An aspartate on a loop just beyond a short helix marks this site on a bacterial thioredoxin-like fold domain-containing protein. The starting antibody Fv meets it with two heavy-chain arginines, while other residues from both chains lie against the helix. All structures and binding outcomes here come from computational prediction, not from measurement.

Target: MKILVFSKKDISVIEENYLKDFYDTLQRDNYEVVPVDTEEVDGIAKAEIYDIYSTPSVVVTTNDGTFIQGWKGEIPPLSEVKYYLLT

Starting design: VH: QVQLQQSGPGLVKPSQTLSLTCGISGDSISKNFVRWNWLRQSPSRGLEWLGRTLYQISWKNDYAVSMKSRITINPDTSRNQFSLQLNSVTPEDTAVYYCARLHHNPDEVYPRGMDVWGRGTLVTVSS VL: QSVLTQPPSASGTPGQRVTISCSGSSSNIGSFLVNWYQQVPGKPPKLLIYYNSYRPSGVSDRFSGSKSGTSASLAISGLQSEDEADYYCEAADSSRPGRVFGGGTKLTVL

This is the structural model for those sequences.
């Protein structure tokens, strides 16, 4: 399972701290958390693959990149994300 | 190799329903990361996106805002095809209609645009 | 009117370099990838450039694409008579579903 986190470089301090908790918790549990910078060409390409038109956004995928769940224009609570990681 | 075969009538009367079908060979309509589109082209409007269907856990359809009240796109997994229905047509709906594949495979470094097109179907709306 | 703006026509002589512009906004070209299509009369569009600047297999390296800000450009070097076609730019747009297109540029080879 992968967790893609779509964001711009200029995010609020509150969002930055929340994302840090998000990364730290999920990485401790051995989940792959992938930051995606939507200001970079490769980040734009990944956003287009998952129909991400606004940031911040979060997408959970299989290891081969198949879409499982997405939160578009928001960062969800960790509990909502973890629900989809438990298979 | 992927091919798209279009079928449907070329003449439709005003106020009736335009109905077209796009058959897919060499690919599956339920393939992940593939979007199945309908477009049209006329001298007055140029190339215009109408809508698409894709399979992502479930079937998801999106339509152009201008067409939303009149358009339906239906996937048919058993026949490996997808259809276009456009209700209440007027002469302004006269165009060449295309189906096209938009392929975004996350295993590829660079997502593609519309890489496979049907041959087109001229639909004339006239009494 | 098309959402993306292209010149309606362009021309050149064999061997010359021609560019075709495509102007958009922050909601489309400024935020998303640009594709280009070539359409020979009587045929469907053919993907020419994707991911701003990449060529599909079988497309000559005489074709190149670029993007800067909210504008994109298609360049054709070493112009040939078979390049005579219509050219369309295309991108996603954050304000609406689907793809938005340029109005097309008819290229004439003199």
């Amino acid at each position: 399972m992968k967790i893609l986190v779509f964001s711009k470089k200029d995010i609020s301090v509150i969002e930055e701290n929340y994302l840090k908790d998000f990364y730290d918790t999920l990485q401790r549990d051995n989940y792959e958390v992938v930051p995606v910078d939507t200001e970079e060409v490769d980040g734009i390409a990944k956003a287009e693959i998952y129909d991400i038109y606004s940031t911040p956004s979060v997408v959970v995928t299989t290891n081969d990149g198949t879409f499982i769940q997405g939160w578009k224009g928001e960062i969800p609570p960790l509990s909502e994300v973890k629900y989809y990681l438990l298979t | 190799q992927v091919q798209l075969q279009q079928s449907g009538p070329g003449l439709v009367k005003p106020s009736q329903t335009l109905s077209l079908t796009c058959g897919i060979s060499g690919d599956s309509i339920s393939k992940n990361f593939v979007r199945w589109n309908w477009l049209r082209q006329s001298p007055s409007r140029g190339l215009e996106w109408l809508g698409r269907t894709l399979y992502q856990i479930s079937w998801k359809n999106d339509y152009a805002v201008s067409m939303k009240s009149r358009i339906t796109i239906n996937p048919d997994t058993s026949r490996n095809q997808f259809s276009l229905q456009l209700n209440s047509v007027t002469p302004e709906d006269t165009a060449v209609y295309y189906c096209a594949r938009l392929h975004h495979n996350p295993d590829e470094v660079y997502p593609r645009g519309m890489d496979v097109w049907g041959r087109g179907t001229l639909v004339t709306v006239s009494s | 009117q098309s959402v993306l703006t292209q010149p309606p026509s362009a021309s050149g002589t064999p061997g010359q370099r021609v560019t075709i512009s495509c102007s958009g906004s922050s909601s489309n070209i400024g935020s998303f990838l640009v594709n280009w299509y070539q359409q020979v009369p009587g045929k469907p569009p053919k993907l020419l450039i994707y991911y701003n600047s990449y060529r599909p297999s079988g497309v000559s390296d005489r074709f190149s694409g670029s993007k800067s800000g909210t504008s994109a450009s298609l360049a054709i070097s070493g112009l040939q008579s078979e390049d005579e076609a219509d050219y369309y730019c295309e991108a996603a747009d954050s304000s609406r579903p689907g793809r938005v297109f340029g109005g097309g540029t008819k290229l004439t080879v003199l």

Numbering is sequential along each chain. Each trial is compared with the parent, the best design up to that point.

## Trial 1: heavy-chain 57 and 111

The heavy chain takes valine in place of Ile57, which packs against target Ile68 from CDR-H2, and glutamine in place of Pro111, which rests on target Ala45 from CDR-H3.

Predicted affinity is essentially unchanged, and the parent stays. The shorter valine only grazes target Phe67, while the glutamine lies against target Ile49. Both positions appear to allow some variation.

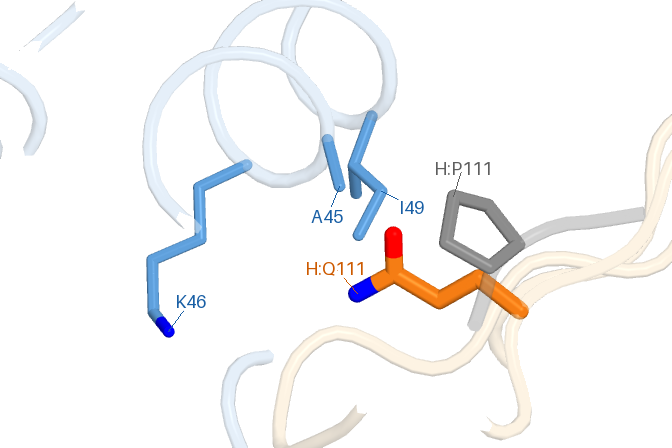
Glutamine in place of heavy-chain Pro111 near target Ala45, Lys46 and Ile49, with the old side chain gray, the new one orange and target residues blue. The close-ups each come from a single predicted structure, whose polar contacts are dashed; the description keeps to bonds found in a majority of the models.

## Trial 2: heavy-chain 52 and 106

Asparagine goes in place of heavy-chain Arg52, which forms a salt bridge with the loop aspartate, target Asp51. Phenylalanine goes in place of heavy-chain Pro106, which touches target Ile49.

The pair lowers predicted affinity and is dropped. No reliable pose emerges, so the new contacts are unknown. Asparagine lacks arginine's charge and reach, and phenylalanine is bulkier and constrains the backbone less than proline; either could be responsible.

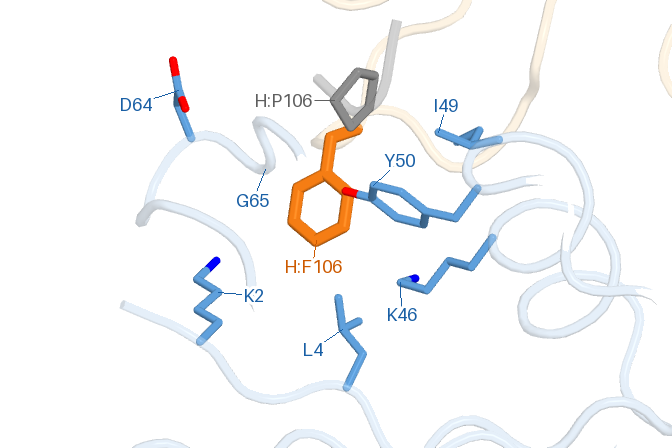
Phenylalanine in place of heavy-chain Pro106, with target residues including Lys46, Ile49, Tyr50 and Gly65.

## Trial 3: heavy-chain 54 and light-chain 94

This trial puts lysine in place of heavy-chain Leu54, which just brushes target Asp51, and phenylalanine in place of light-chain Ser94, in faint contact with target Tyr53.

Predicted affinity is lower, so neither is kept. A positive charge near an aspartate and a ring near a tyrosine both sound sensible, but the complex cannot be modelled with confidence, and the sparse original contacts do not explain the loss.

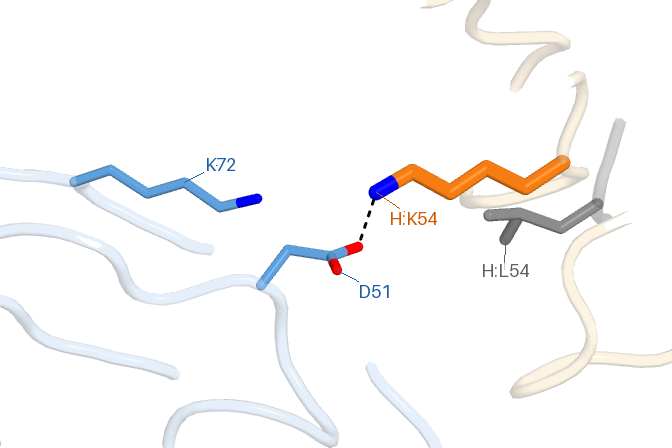
Lysine in place of heavy-chain Leu54, with target Asp51 and Lys72.

## Trial 4: heavy-chain 106 and light-chain 32

Here serine stands in place of heavy-chain Pro106, a neighbor of target Ile49, and tyrosine in place of light-chain Phe32, whose ring lies against target Glu48 and Tyr53.

The parent is retained, as the variant has lower predicted affinity and an uncertain pose. Serine may loosen CDR-H3, or tyrosine's added hydroxyl may fit poorly. This trial cannot separate the two.

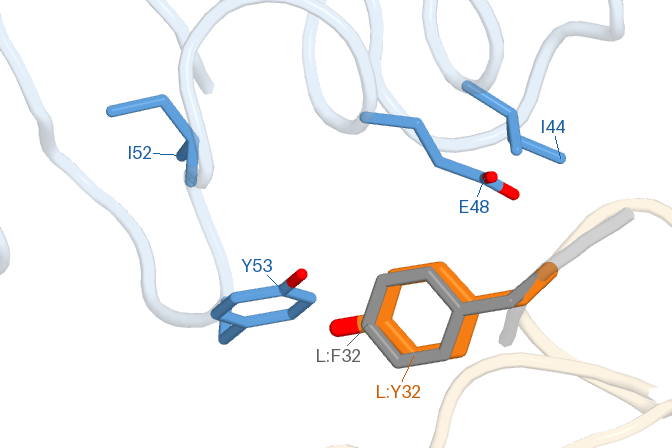
Tyrosine in place of light-chain Phe32, with target Ile44, Glu48, Ile52 and Tyr53.

## Trial 5: heavy-chain 111 and light-chain 94

Glutamine returns in place of heavy-chain Pro111, which sits on target Ala45, now with asparagine in place of light-chain Ser94, at the edge of target Tyr53.

Predicted affinity holds level, and the parent stays. The glutamine meets target Ile49, the asparagine packs against Tyr53, and heavy-chain Arg35 gains a hydrogen bond to the target Glu48 backbone. Meanwhile, light-chain Tyr51 loses its hold on target Val41 and Asp42, so gains and losses may cancel.

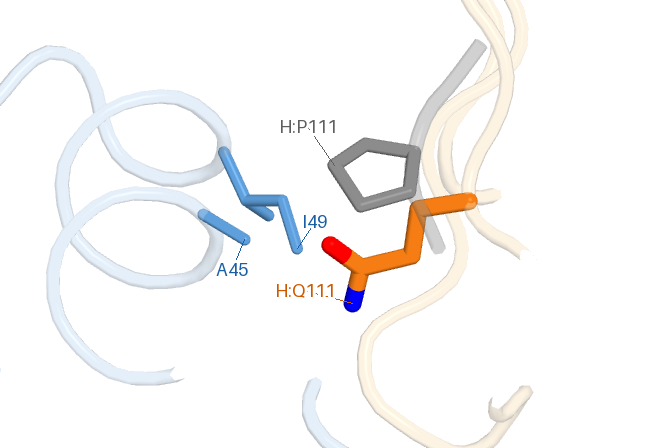
Glutamine in place of heavy-chain Pro111, with target Ala45 and Ile49.

## Trial 6: heavy-chain 57 and 104

The heavy chain receives valine in place of Ile57, beside target Ile68, and phenylalanine in place of His104, which lies across target Glu48 and Ile49.

With predicted affinity about the same, neither is adopted. The valine touches target Phe67 and Ile68, and the phenylalanine keeps only the Ile49 contact. One flat ring seems able to stand in for another here.

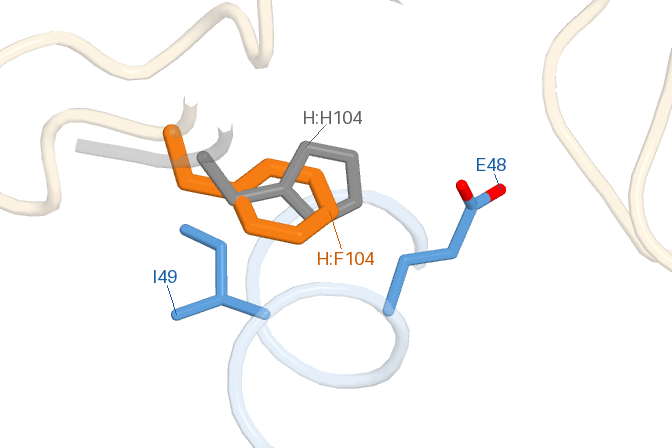
Phenylalanine in place of heavy-chain His104, with target Glu48 and Ile49.

## Trial 7: heavy-chain 111 and light-chain 32

Glycine in place of heavy-chain Pro111, the contact for target Ala45, is paired with arginine in place of light-chain Phe32, which covers target Glu48 and Tyr53.

There is no real change in predicted affinity, or in the parent. Glycine makes no lasting contact. Arginine preserves the packing and hydrogen-bonds to the target Ile52 backbone, probably because its long chain and flat tip can cover the surface the ring did.

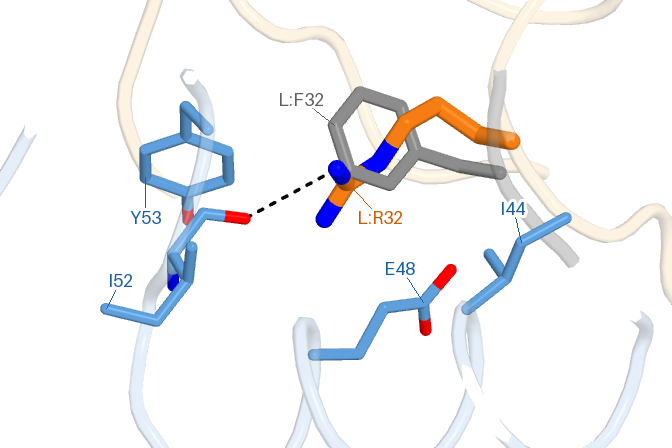
Arginine in place of light-chain Phe32, with target Ile44, Glu48, Ile52 and Tyr53.

## Trial 8: heavy-chain 104 and 105

In the heavy chain, phenylalanine goes in place of His104, against target Glu48 and Ile49, and aspartate in place of Asn105, which has no consistent target contact.

Predicted affinity again barely moves, and the parent remains. The ring keeps both contacts, the aspartate engages nothing steadily, and heavy-chain Val109 now meets target Asp42. A more hydrophobic ring seems to offer little extra.

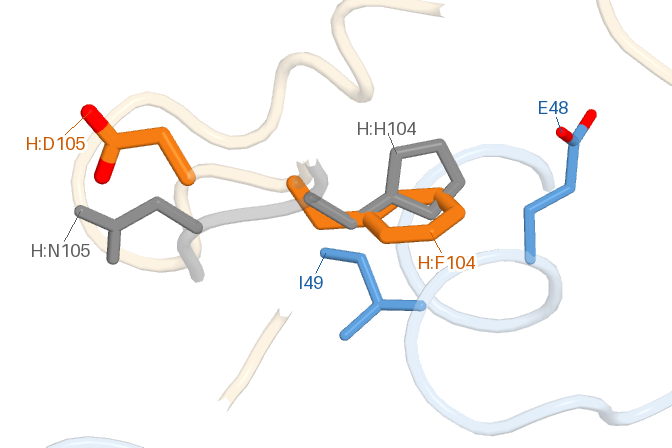
Phenylalanine in place of heavy-chain His104 and aspartate in place of Asn105, with target Glu48 and Ile49.

## Trial 9: heavy-chain 52 and light-chain 94

Isoleucine in place of heavy-chain Arg52, the salt-bridge partner of target Asp51, accompanies asparagine in place of light-chain Ser94, which skims target Tyr53.

This combination is set aside with lower predicted affinity and no dependable pose. Since the same asparagine is tolerated in trial 5, suspicion falls on the isoleucine. As in trial 2, an uncharged residue cannot supply the bridge to Asp51.

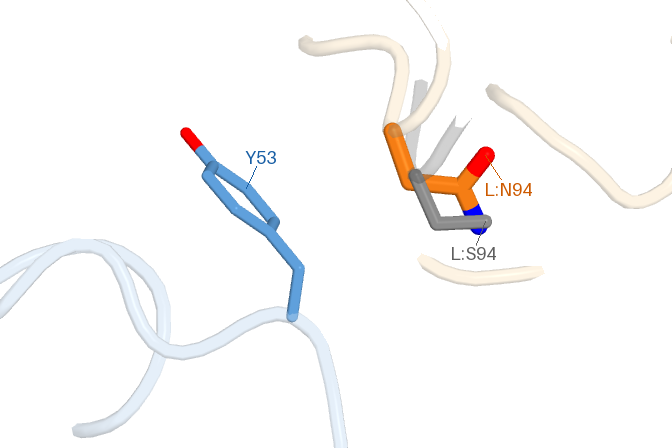
Asparagine in place of light-chain Ser94, with target Tyr53.

## Trial 10: heavy-chain 33 and 57

The heavy chain takes asparagine in place of Phe33, which packs from CDR-H1 against target Ile49, Tyr50, Gly65 and Thr66, and valine in place of Ile57, next to target Ile68.

Predicted affinity is higher, and both substitutions enter the parent. The asparagine touches the target only lightly, the valine keeps Ile68, and heavy-chain Asn32 now reaches target Thr66. Removing the ring may let CDR-H1 settle closer. The valine's neutral showing in earlier pairs points toward the asparagine, though it is never tested alone.

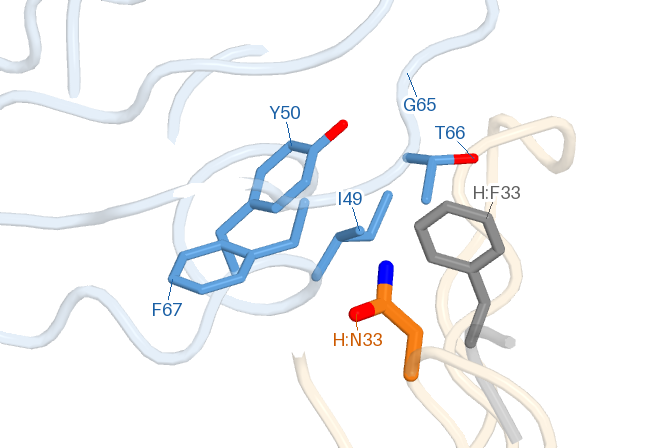
Asparagine in place of heavy-chain Phe33, with target Ile49, Tyr50, Gly65, Thr66 and Phe67.

## Trial 11: heavy-chain 111 and light-chain 32

Glycine goes in place of heavy-chain Pro111, now touching target Ala45 and Ile49, and tyrosine in place of light-chain Phe32, still against target Glu48 and Tyr53.

Predicted affinity falls and the pose is unresolved, so the parent stands. The glycine is tolerated in trial 7, albeit in an earlier parent, whereas both pairs containing this tyrosine lose ground. Perhaps a rigid ring forces its hydroxyl into an awkward spot that flexible arginine can avoid.

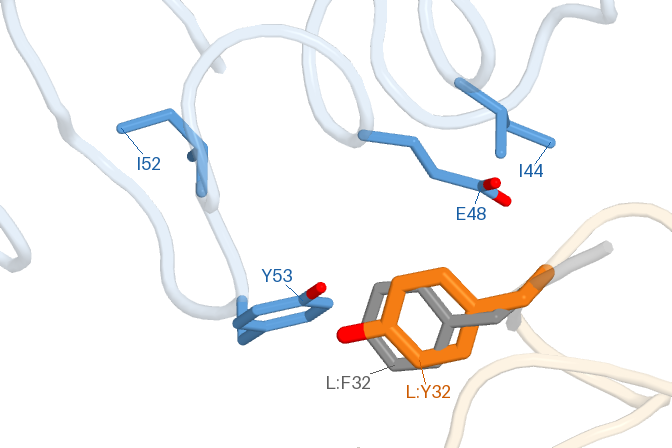
Tyrosine in place of light-chain Phe32, with target Ile44, Glu48, Ile52 and Tyr53.

## Trial 12: heavy-chain 106 and light-chain 33

This trial has arginine in place of heavy-chain Pro106, currently against target Gly65, and methionine in place of light-chain Leu33. The leucine packs against target Ile44, Ala45 and Glu48, and its backbone hydrogen-bonds to Glu48.

Predicted affinity is far lower, and both are discarded. Without a trustworthy pose, the cause is open. Methionine may fit the helix less snugly than branched leucine, but every pair that replaces Pro106 has fared worse, suggesting that the proline helps shape its loop.

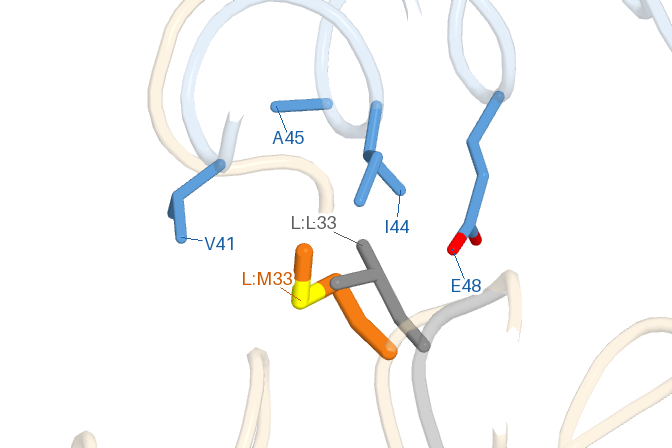
Methionine in place of light-chain Leu33, with target Val41, Ile44, Ala45 and Glu48.

## Trial 13: heavy-chain 35 and 112

Lysine goes in place of heavy-chain Arg35, which bridges to target Asp51 and hydrogen-bonds to the target Ile49 backbone. Glycine goes in place of heavy-chain Arg112, which has no stable target contact.

The result is a far higher predicted affinity and a new parent. Lysine keeps the salt bridge and bonds to the backbones of both Glu48 and Ile49. Its compact charged tip plausibly suits the carbonyls exposed at the end of the helix. Heavy-chain Asn32 and Asn33 gain hydrogen bonds to target Thr66 and the Gly65 backbone, respectively, although heavy-chain His104 loses one to Glu48. The glycine stays clear of the target but may relax CDR-H3, so the credit cannot be divided.

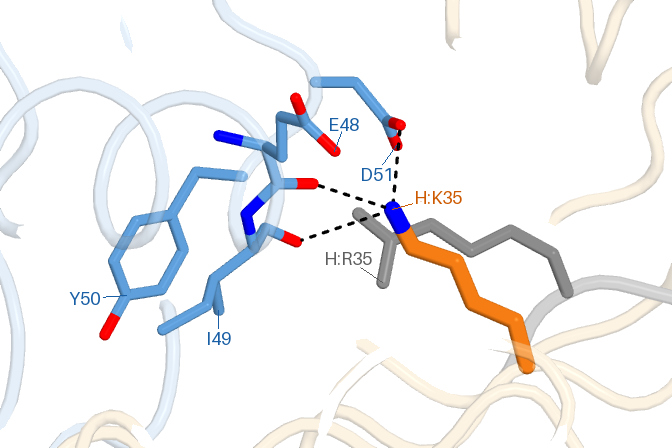
Lysine in place of heavy-chain Arg35, with target Glu48, Ile49, Tyr50 and Asp51.

## Trial 14: heavy-chain 105 and 108

CDR-H3 receives serine in place of heavy-chain Asn105, which grazes target Ile49, and lysine in place of heavy-chain Glu108, which makes no regular contact.

Predicted affinity rises, and both are carried forward. The serine has no steady partner, but the lysine forms a salt bridge with target Asp42. Heavy-chain Gln56 also gains a hydrogen bond to the Ile49 backbone, while Asn33 loses its bond to Gly65. Reversing a charge near an acidic residue is a likely benefit, though the serine may contribute.

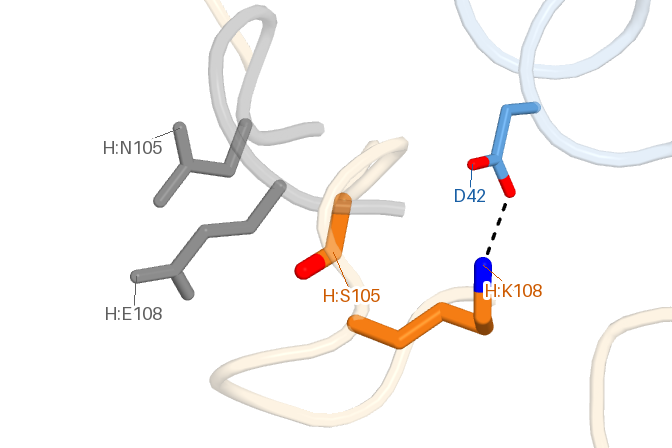
Lysine in place of heavy-chain Glu108 and serine in place of Asn105, with target Asp42 and the old binder laid onto the new pose.

## Trial 15: heavy-chain 57 and 104

The heavy chain takes glutamine in place of Val57, which packs against target Phe67 and Ile68, and valine in place of His104, which spans target Glu48 and Ile49.

Predicted affinity drops sharply, and the parent is kept. Glutamine retains Ile68 but loses Phe67, and the new valine trades Glu48 for Ala45. The hydrogen bond from heavy-chain Asn32 to target Thr66 disappears, as does the packing of light-chain Ser94 on target Tyr53. A polar residue on a hydrophobic patch, or the loss of a ring at 104, may shift the whole fit.

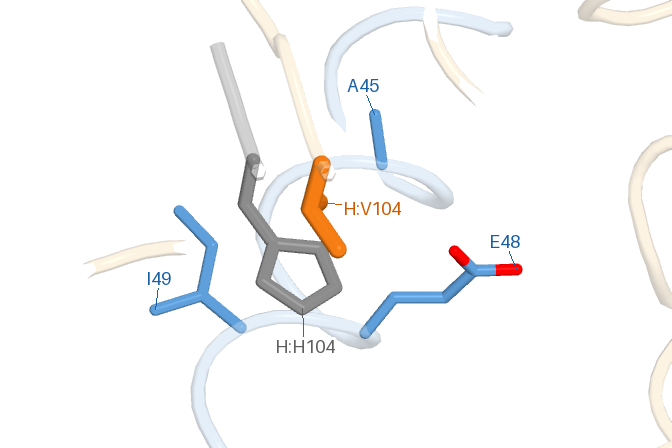
Valine in place of heavy-chain His104, with target Ala45, Glu48 and Ile49.

## What the predictions favor

The best design comes from trial 14, with a confidently modelled interface and far higher predicted affinity than the start. Its substitutions are all in the heavy chain: Asn33, Lys35, Val57, Ser105, Lys108 and Gly112.

Final design: VH: QVQLQQSGPGLVKPSQTLSLTCGISGDSISKNNVKWNWLRQSPSRGLEWLGRTLYQVSWKNDYAVSMKSRITINPDTSRNQFSLQLNSVTPEDTAVYYCARLHHSPDKVYPGGMDVWGRGTLVTVSS VL: QSVLTQPPSASGTPGQRVTISCSGSSSNIGSFLVNWYQQVPGKPPKLLIYYNSYRPSGVSDRFSGSKSGTSASLAISGLQSEDEADYYCEAADSSRPGRVFGGGTKLTVL

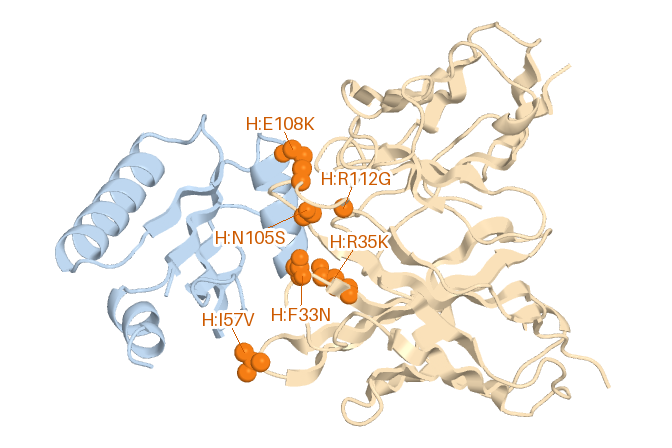
The final complex, with the target pale blue, the binder pale orange and side chains that differ from the start as orange spheres.

The predictions favor positive charges facing the target's acidic residues: heavy-chain Lys35 and Arg52 at Asp51, heavy-chain Lys108 at Asp42, and light-chain Arg99 at Glu48. Around target Ile49, they favor a ring at heavy-chain 104 and proline at 106. A branched hydrophobic residue at heavy-chain 57 suits target Phe67 and Ile68, and a small polar one at 33 appears to let Asn32 reach target Asp64 and Thr66. Light-chain Leu33 and Tyr51 cover the helix, while phenylalanine at light-chain 32 packs on Tyr53, a role arginine can also fill.

Since all substitutions come in pairs, the cautions are inferences. The predictions argue against losing the charge at heavy-chain 52, replacing Pro106, putting tyrosine at light-chain 32, or combining glutamine at heavy-chain 57 with valine at 104.